# Replacements in an antibody against parafibromin

Target, parafibromin from Neoptera (possibly a single domain): SFLLYFLGLKNAPLNKRVISQNIHKRTSRTPIIIIPAATTSLITMINVKDILQDLKFVSNEEKKKEGFTRDNEVLIQRKKSNMTVPYRVIDNPQKLTQQDWSRVVAVFVMGPAWQFKGWPWDGNPVEIFSKICAFHLRFNEMKLDNNVGKWSVTLLNLSQTKRHLDRAVLMTFWETLDKYMLKNKPDLRF

Starting Fv (heavy chain HC and light chain LC, each numbered sequentially): VH: QVHLEESGGGLVKPGGSLRLSCVASGFDFDDYAMSWIRQAPGKGLEWLSYISDGDTTISNADSMKGRFTISRDNARSSLYLQVHSLRVEDTAVYYCARLLGDTPIYEDQRDHWGQGTLVTVSS VL: QSALTQPPSASGTPGQRVTISCSGSSSLNDYFAVHWYQQLPGTAPKLLIYSSDERASGVPDRFSGSRSGTSASLAISGLRSEDEADYYCAAPYLNQYGIVFGTGTKVTVL

Predicted structure:
Amino acid sequence: SFLLYFLGLKNAPLNKRVISQNIHKRTSRTPIIIIPAATTSLITMINVKDILQDLKFVSNEEKKKEGFTRDNEVLIQRKKSNMTVPYRVIDNPQKLTQQDWSRVVAVFVMGPAWQFKGWPWDGNPVEIFSKICAFHLRFNEMKLDNNVGKWSVTLLNLSQTKRHLDRAVLMTFWETLDKYMLKNKPDLRF
Amino acid sequence: QVHLEESGGGLVKPGGSLRLSCVASGFDFDDYAMSWIRQAPGKGLEWLSYISDGDTTISNADSMKGRFTISRDNARSSLYLQVHSLRVEDTAVYYCARLLGDTPIYEDQRDHWGQGTLVTVSS
Amino acid sequence: QSALTQPPSASGTPGQRVTISCSGSSSLNDYFAVHWYQQLPGTAPKLLIYSSDERASGVPDRFSGSRSGTSASLAISGLRSEDEADYYCAAPYLNQYGIVFGTGTKVTVL
Repeated sequence: SFLLYFLGLKNAPLNKRVISQNIHKRTSRTPIIIIPAATTSLITMINVKDILQDLKFVSNEEKKKEGFTRDNEVLIQRKKSNMTVPYRVIDNPQKLTQQDWSRVVAVFVMGPAWQFKGWPWDGNPVEIFSKICAFHLRFNEMKLDNNVGKWSVTLLNLSQTKRHLDRAVLMTFWETLDKYMLKNKPDLRF
Repeated sequence: QVHLEESGGGLVKPGGSLRLSCVASGFDFDDYAMSWIRQAPGKGLEWLSYISDGDTTISNADSMKGRFTISRDNARSSLYLQVHSLRVEDTAVYYCARLLGDTPIYEDQRDHWGQGTLVTVSS
Repeated sequence: QSALTQPPSASGTPGQRVTISCSGSSSLNDYFAVHWYQQLPGTAPKLLIYSSDERASGVPDRFSGSRSGTSASLAISGLRSEDEADYYCAAPYLNQYGIVFGTGTKVTVL
């Protein structure tokens, strides 16, 4: 359907409603970010907008106290100079198609292998992190998971005693992701 | 379904040692972290030790330093706790568990605990 | 290692509402959720509430959890005789691999 649109076949005797729907679905260039779906994660569907969009760490418990609840999908609106770029955040990748996985640009990891069960590349962390930009959010005061310490992931190290530095730490996420996407994802909107 | 079965408890004298075992079934044991928790008679729950999938990360309660060693054998789907230099106050039911924090929240929302194995430390 | 403080006992008559407090969560790690467990006599603990206010699979809606500041609370509405058990709160602490359990509350149905 996307090919039909670009080749000027919009006047063909095809069902335009179907082509239009398929063009939007097939031409989606919205990057996908996967975060952990575990109760011990510092980044969740409740606080991911504060963390990645607003560059401010707000705990999941604090957000719940303020009345926020979990959504199945969050849209991050990233402001870049003269435009706003959306990023889709999910915590349950089980419904992703193979085509959707090509739009997964970032993953936040916790360490346990259950997180990668059913993922492409047989769930192999080494393979996954060679293809997708990987991050781990932590406070420096917490013990680093040994798997995470061995893997090719970018550590986003906050400090409970140096909270004035949070924004700079979280900006490293976007700086790292941008470099990855320029090199590896030229077809995606970012 | 997920099943955890502890064994290896029993009567032991102070200063003695035991090796507790937990056989797991109904899930891909290799992919999950595991914990040991104990409960002295008439007392509350006390977390003892944690071992990650692949046994690369181990965390122990401060009260257990140097006397308890957690390990796992993924080929046998088994979790172990080696307990040394036992004291009367180590008398407790010992549980193995796969706690929810090591399970995706979009799946079954429950912990999985064994039935426990009793360790009695007495002269 | 600090324990989470709970009252040692609580009681009510059938149909009443009983609440159990749990304190010390902020001093241990207020970035992590509080969980609640039920332990019937002679059995292993059963998860009731995770993530401070979410019911575990199969838990009736008369059990609810909440959190306010450094305290968490479990509420049992419509108390029934089968609710007579020990109840524990739990939270991860600084290294996120360890768990601190509360001191426990024995609930008696009068």

All structures and binding effects here are computed predictions, not measurements.

## HC P104V

Problem: How is predicted binding affected by HC P104V?

Solution: Very negatively. In CDR-H3, Pro104 rests against target Trp114, whereas valine only grazes target Ala37. HC Asp28, Tyr32 and Asp53 also lose contacts nearby. Proline's ring probably helps hold the loop in shape. The starting design remains the current lead.

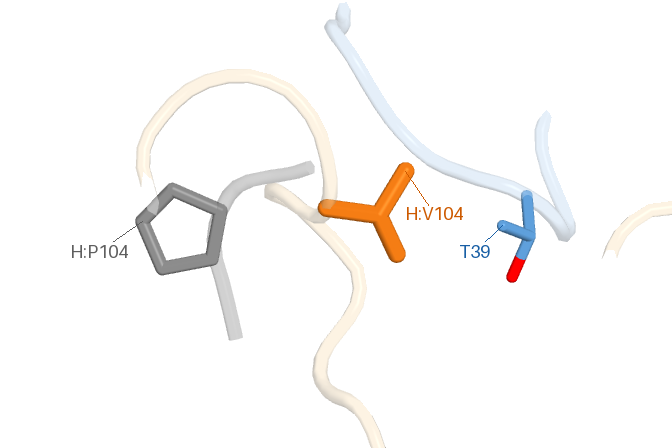
HC P104V near target Thr39, with the old binder overlaid on the new pose (old side chain gray, new orange, target blue). Dashes in these pictures mark polar contacts in a single prediction; some don't hold up in repeat predictions, and the text doesn't count them.

## HC T56S and T57Y

Problem: Is a candidate with HC T56S and T57Y predicted to bind more tightly or more loosely than the current lead?

Solution: More loosely. These CDR-H2 threonines hydrogen-bond with target Asn146 and, for Thr56, Asn147. Ser56 makes no lasting contact, and Tyr57 merely leans on Asn146. Hydrogen bonds to target Lys143 and Asp145 also disappear, suggesting a disrupted polar network. Neither replacement is kept.

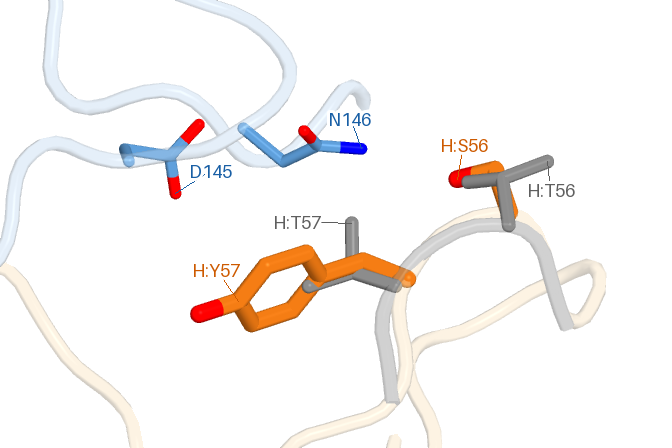
HC T56S and T57Y near target Asp145 and Asn146, with the old binder overlaid.

## LC E54D

Problem: Should LC E54D go into affinity maturation?

Solution: It is optional; predicted binding is about the same. Glu54 in CDR-L2 hardly reaches target Lys64, while the shorter aspartate forms a salt bridge with it. LC Asp53 already pairs with that lysine, which may limit the benefit. The current lead stands.

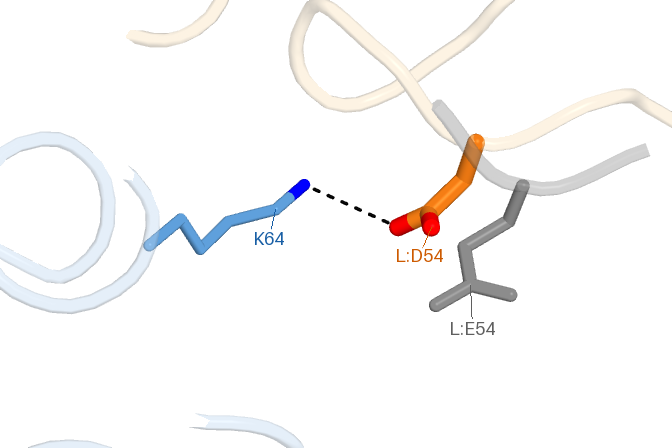
LC E54D beside target Lys64.

## LC A33H and S51W

Problem: What predicted consequence do LC A33H and S51W have for binding?

Solution: It becomes much weaker, with no reliable pose. Ala33 in CDR-L1 brushes target Glu61, and Ser51 in CDR-L2 hydrogen-bonds through its backbone to target Lys64. Large rings may not fit here, though either replacement could be responsible. Both are dropped.

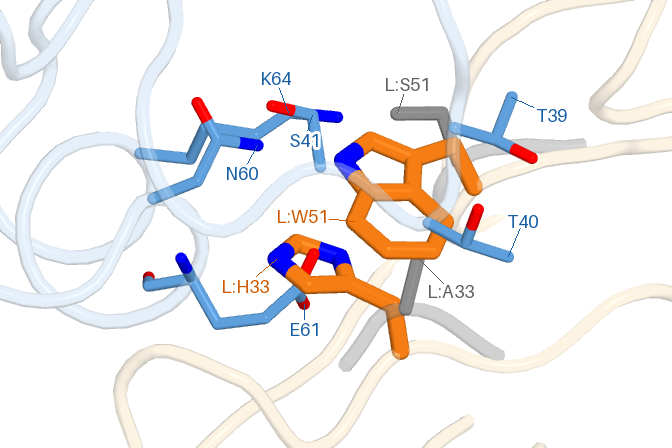
LC A33H and S51W overlaid on the earlier pose, near target Thr39, Thr40, Glu61 and Lys64.

## HC Y106I and LC A33R

Problem: HC Y106I with LC A33R is predicted to impair recognition. True?

Solution: True, severely, and the candidate cannot be placed with confidence. Tyr106 in CDR-H3 lies against target Ala37, Asn92 and Gln94, a surface isoleucine may cover poorly. Arg33 could complement target Glu61 in charge but, like histidine, is far bulkier than alanine. The effects cannot be separated, and neither replacement stays.

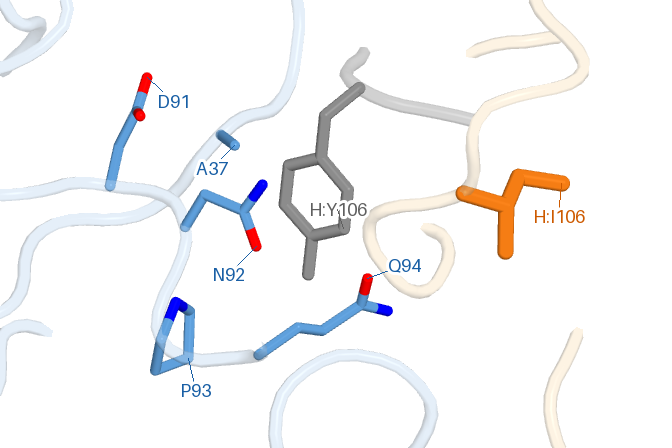
HC Y106I overlaid on the earlier pose, near target Ala37, Asn92 and Gln94.

## HC D53S and LC D53Q

Problem: Is predicted binding lower or higher after HC D53S and LC D53Q?

Solution: Far lower, with no trustworthy pose. HC Asp53 in CDR-H2 touches target Pro112 and hydrogen-bonds to the backbone of target Ala113. LC Asp53 in CDR-L2 forms a salt bridge with target Lys64. Neutralizing both plausibly loosens separate anchors, and the candidate is set aside.

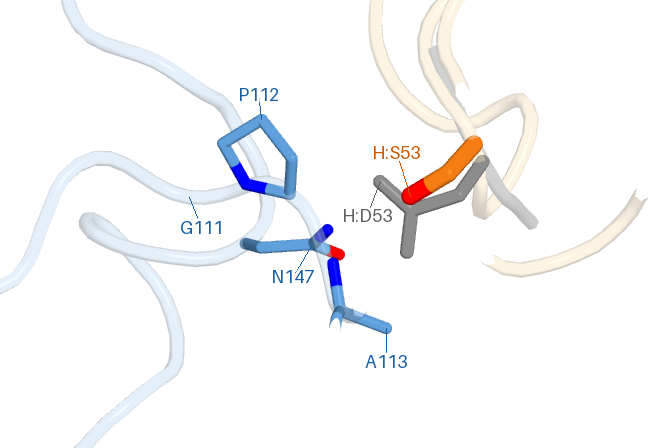
HC D53S overlaid on the earlier pose, near target Pro112, Ala113 and Asn147.

## LC E54D and P92V

Problem: How do LC E54D and P92V affect predicted binding?

Solution: Positively. Asp54 again bridges to target Lys64. In CDR-L3, Pro92 has no stable contact, and valine only skims target Thr40. Elsewhere, LC Asp30 takes over target Arg163 from LC Tyr31, LC Val34 gains a backbone hydrogen bond to target Glu61, and HC Ile105 meets target Thr39.

Since E54D alone is neutral, the gain seems to need P92V, perhaps through loop rearrangement. This candidate, with both replacements, becomes the current lead.

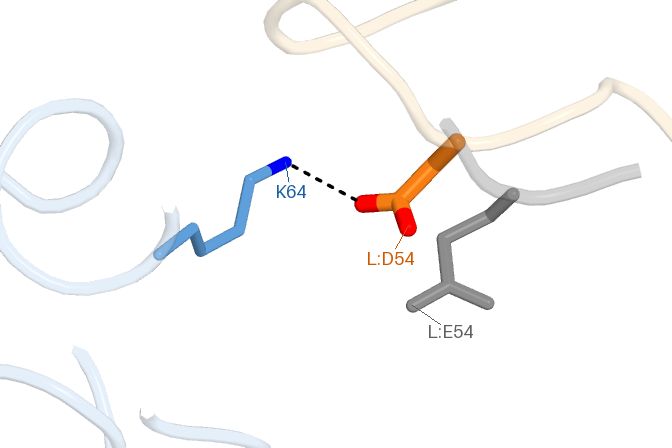
LC E54D beside target Lys64.

## HC L100R and D102N

Problem: Should HC L100R and D102N be expected to tighten or loosen binding?

Solution: To loosen it. In CDR-H3, Arg100 keeps leucine's packing against target Thr39 and adds a hydrogen bond. Asn102 makes a backbone hydrogen bond to target Trp114, which Asp102 only brushes. These gains do not explain the decline, though LC Ser52 loses its packing against target Glu61. The current lead stays.

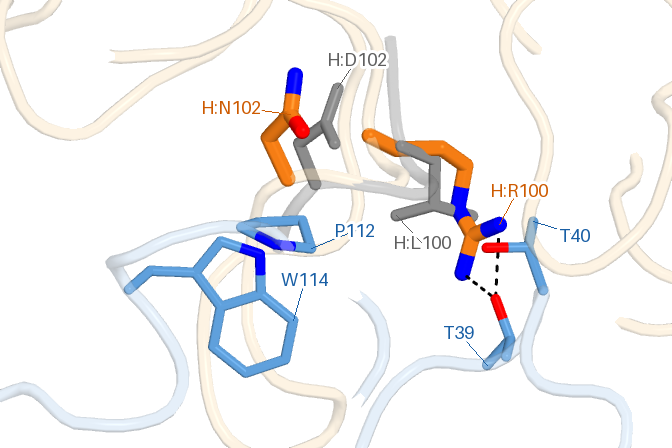
HC L100R and D102N near target Thr39, Thr40, Pro112 and Trp114.

## HC D28E

Problem: Does HC D28E belong in affinity maturation?

Solution: It is optional; computed binding seems unaffected. Asp28 in CDR-H1 forms a salt bridge with target Lys117, which the longer glutamate does not maintain. That bridge therefore appears dispensable. The current lead keeps aspartate.

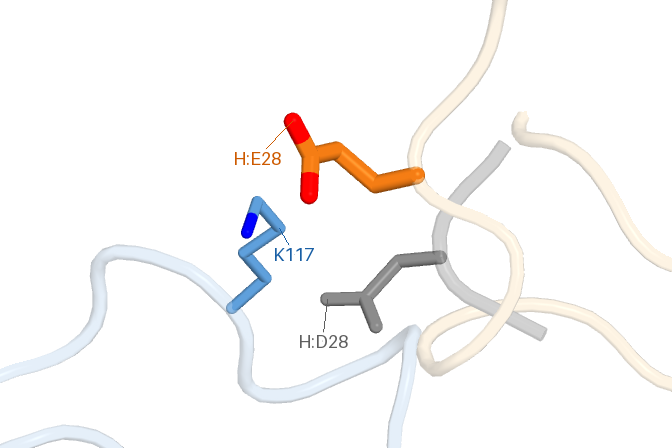
HC D28E near target Lys117.

## LC L94W

Problem: What does LC L94W do to predicted binding?

Solution: It weakens it greatly. Leu94 in CDR-L3 nestles against target Thr40 and Leu42. Tryptophan loses that fit and only grazes target Met142, suggesting that its broad ring is too large for the site. Leucine stays.

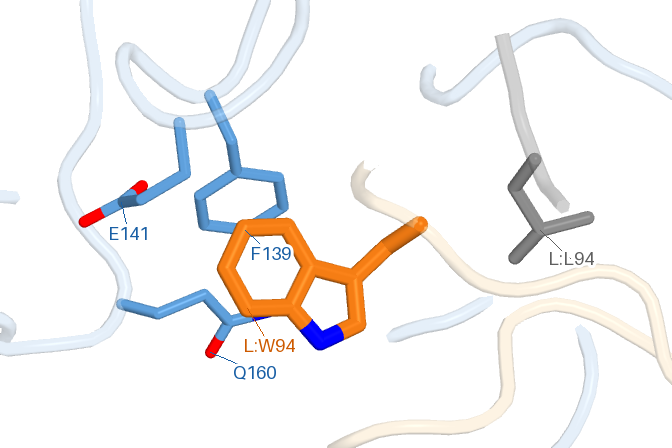
LC L94W near target Phe139, Glu141 and Gln160, with the old binder overlaid.

## HC P104I and LC S52D

Problem: HC P104I with LC S52D is expected to impair recognition. True?

Solution: True. Ile104 preserves the CDR-H3 contact with target Trp114, although it lacks proline's rigidity. In CDR-L2, Ser52 packs and hydrogen-bonds with target Glu61, while aspartate scarcely touches it, plausibly because like charges repel. LC Asp30 also loses its bridge to target Arg163. Either replacement may contribute, and neither is kept.

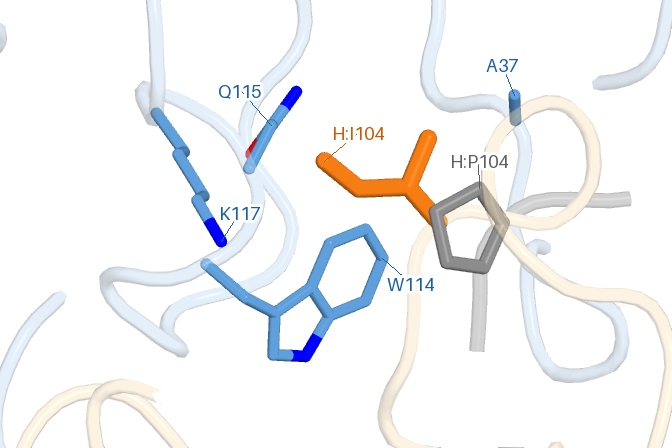
HC P104I near target Ala37, Trp114, Gln115 and Lys117.

## LC D54K

Problem: Is modelled binding lower or higher after LC D54K?

Solution: Lower. The CDR-L2 salt bridge to target Lys64 vanishes, and LC Val34 and Ser52 lose contacts with target Glu61. Glutamate and aspartate both suit position 54, so a positive charge facing Lys64 is the likely problem. Asp54 stays.

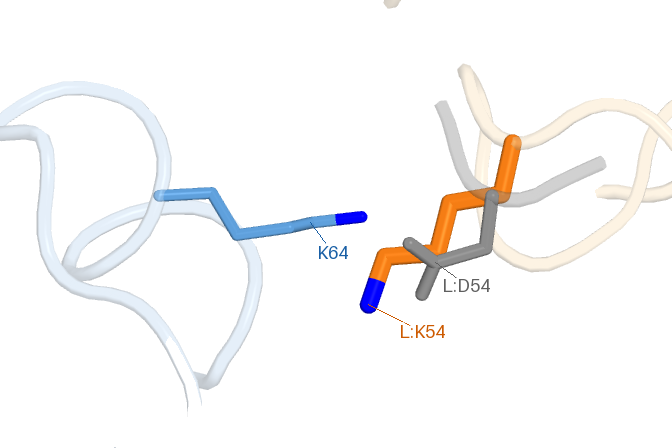
LC D54K near target Lys64.

## HC Y32H

Problem: How is predicted binding affected by HC Y32H?

Solution: Hardly at all. Tyr32 in CDR-H1 touches target Trp114 in the starting design but has no persistent contact in the current lead. Histidine has none either, so little seems at stake. The current lead is unchanged.

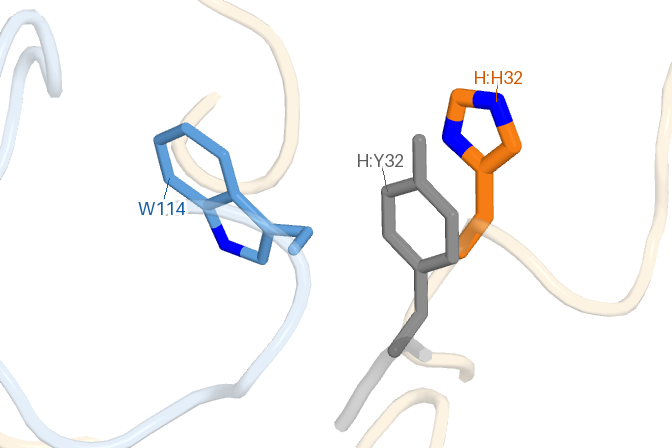
HC Y32H near target Trp114.

## LC Y31D and D53S

Problem: Is a candidate with LC Y31D and D53S predicted to bind more tightly or more loosely?

Solution: Neither; it does about as well. Tyr31 in CDR-L1 lies against target Phe139, Met142 and Gln160. Aspartate keeps the Phe139 contact and hydrogen-bonds to Gln160, while Ser53 gives up its position's salt bridge to target Lys64. A gain may offset a loss, or both may matter little. Neither is carried forward.

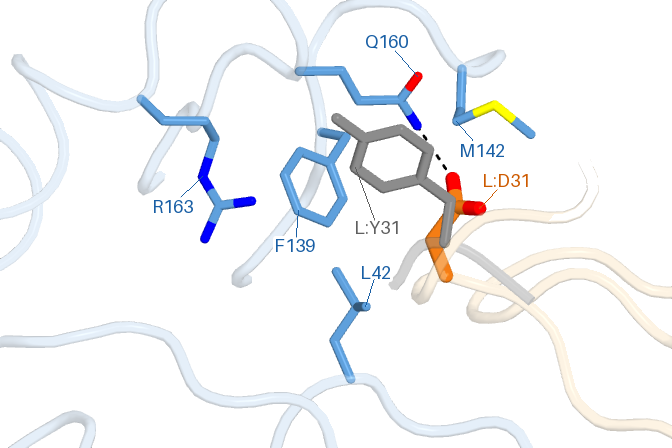
LC Y31D near target Phe139, Met142, Gln160 and Arg163.

## LC Y31S

Problem: Should LC Y31S go into affinity maturation?

Solution: Yes; it boosts predicted binding. Serine gives up tyrosine's contact with target Phe139, but still touches Met142 and now hydrogen-bonds to Gln160. HC Gly101 gains a hydrogen bond to target Thr40, as do HC Thr103 and Gln109 to target Thr39. The smaller CDR-L1 side chain may let the antibody settle differently. This candidate becomes the current lead.

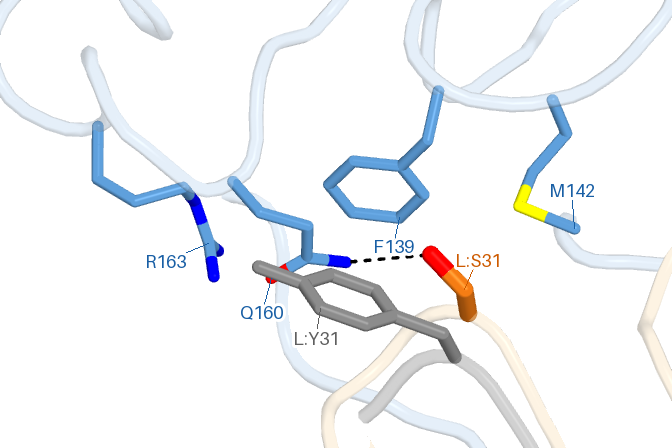
LC Y31S near target Phe139, Met142, Gln160 and Arg163.

## What the target wants

The best design carries LC Y31S, E54D and P92V. It has a confidently modelled interface and is predicted to bind far better than the start.

Final sequence: VH: QVHLEESGGGLVKPGGSLRLSCVASGFDFDDYAMSWIRQAPGKGLEWLSYISDGDTTISNADSMKGRFTISRDNARSSLYLQVHSLRVEDTAVYYCARLLGDTPIYEDQRDHWGQGTLVTVSS VL: QSALTQPPSASGTPGQRVTISCSGSSSLNDSFAVHWYQQLPGTAPKLLIYSSDDRASGVPDRFSGSRSGTSASLAISGLRSEDEADYYCAAVYLNQYGIVFGTGTKVTVL

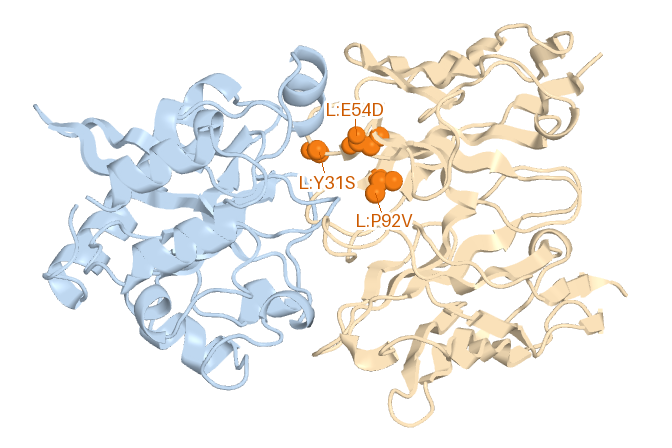
The final complex, with the target pale blue, the binder pale orange and the changed side chains as orange spheres.

The predictions favor preserving CDR-H3, with HC Pro104 against target Trp114 and HC Leu100, Ile105 and Tyr106 along target Ala37 to Thr39. In CDR-L3, they favor a medium-sized aliphatic LC Leu94 against target Thr40 and Leu42, and valine at LC 92, at least alongside LC Asp54.

The modelled polar contacts call for acidic LC 53 and 54 facing target Lys64, LC Asp30 facing target Arg163, and a small hydrogen-bonding serine at LC 31 beside target Gln160. HC 28 and 32 appear tolerant of conservative replacements.

The predictions argue against valine at HC 104, tryptophan at LC 94 and lysine at LC 54. With less certainty, because these replacements come in pairs, they discourage bulk at LC 33 and 51, an acid at LC 52, and disturbing HC 53, 56, 57, 100, 102 or 106.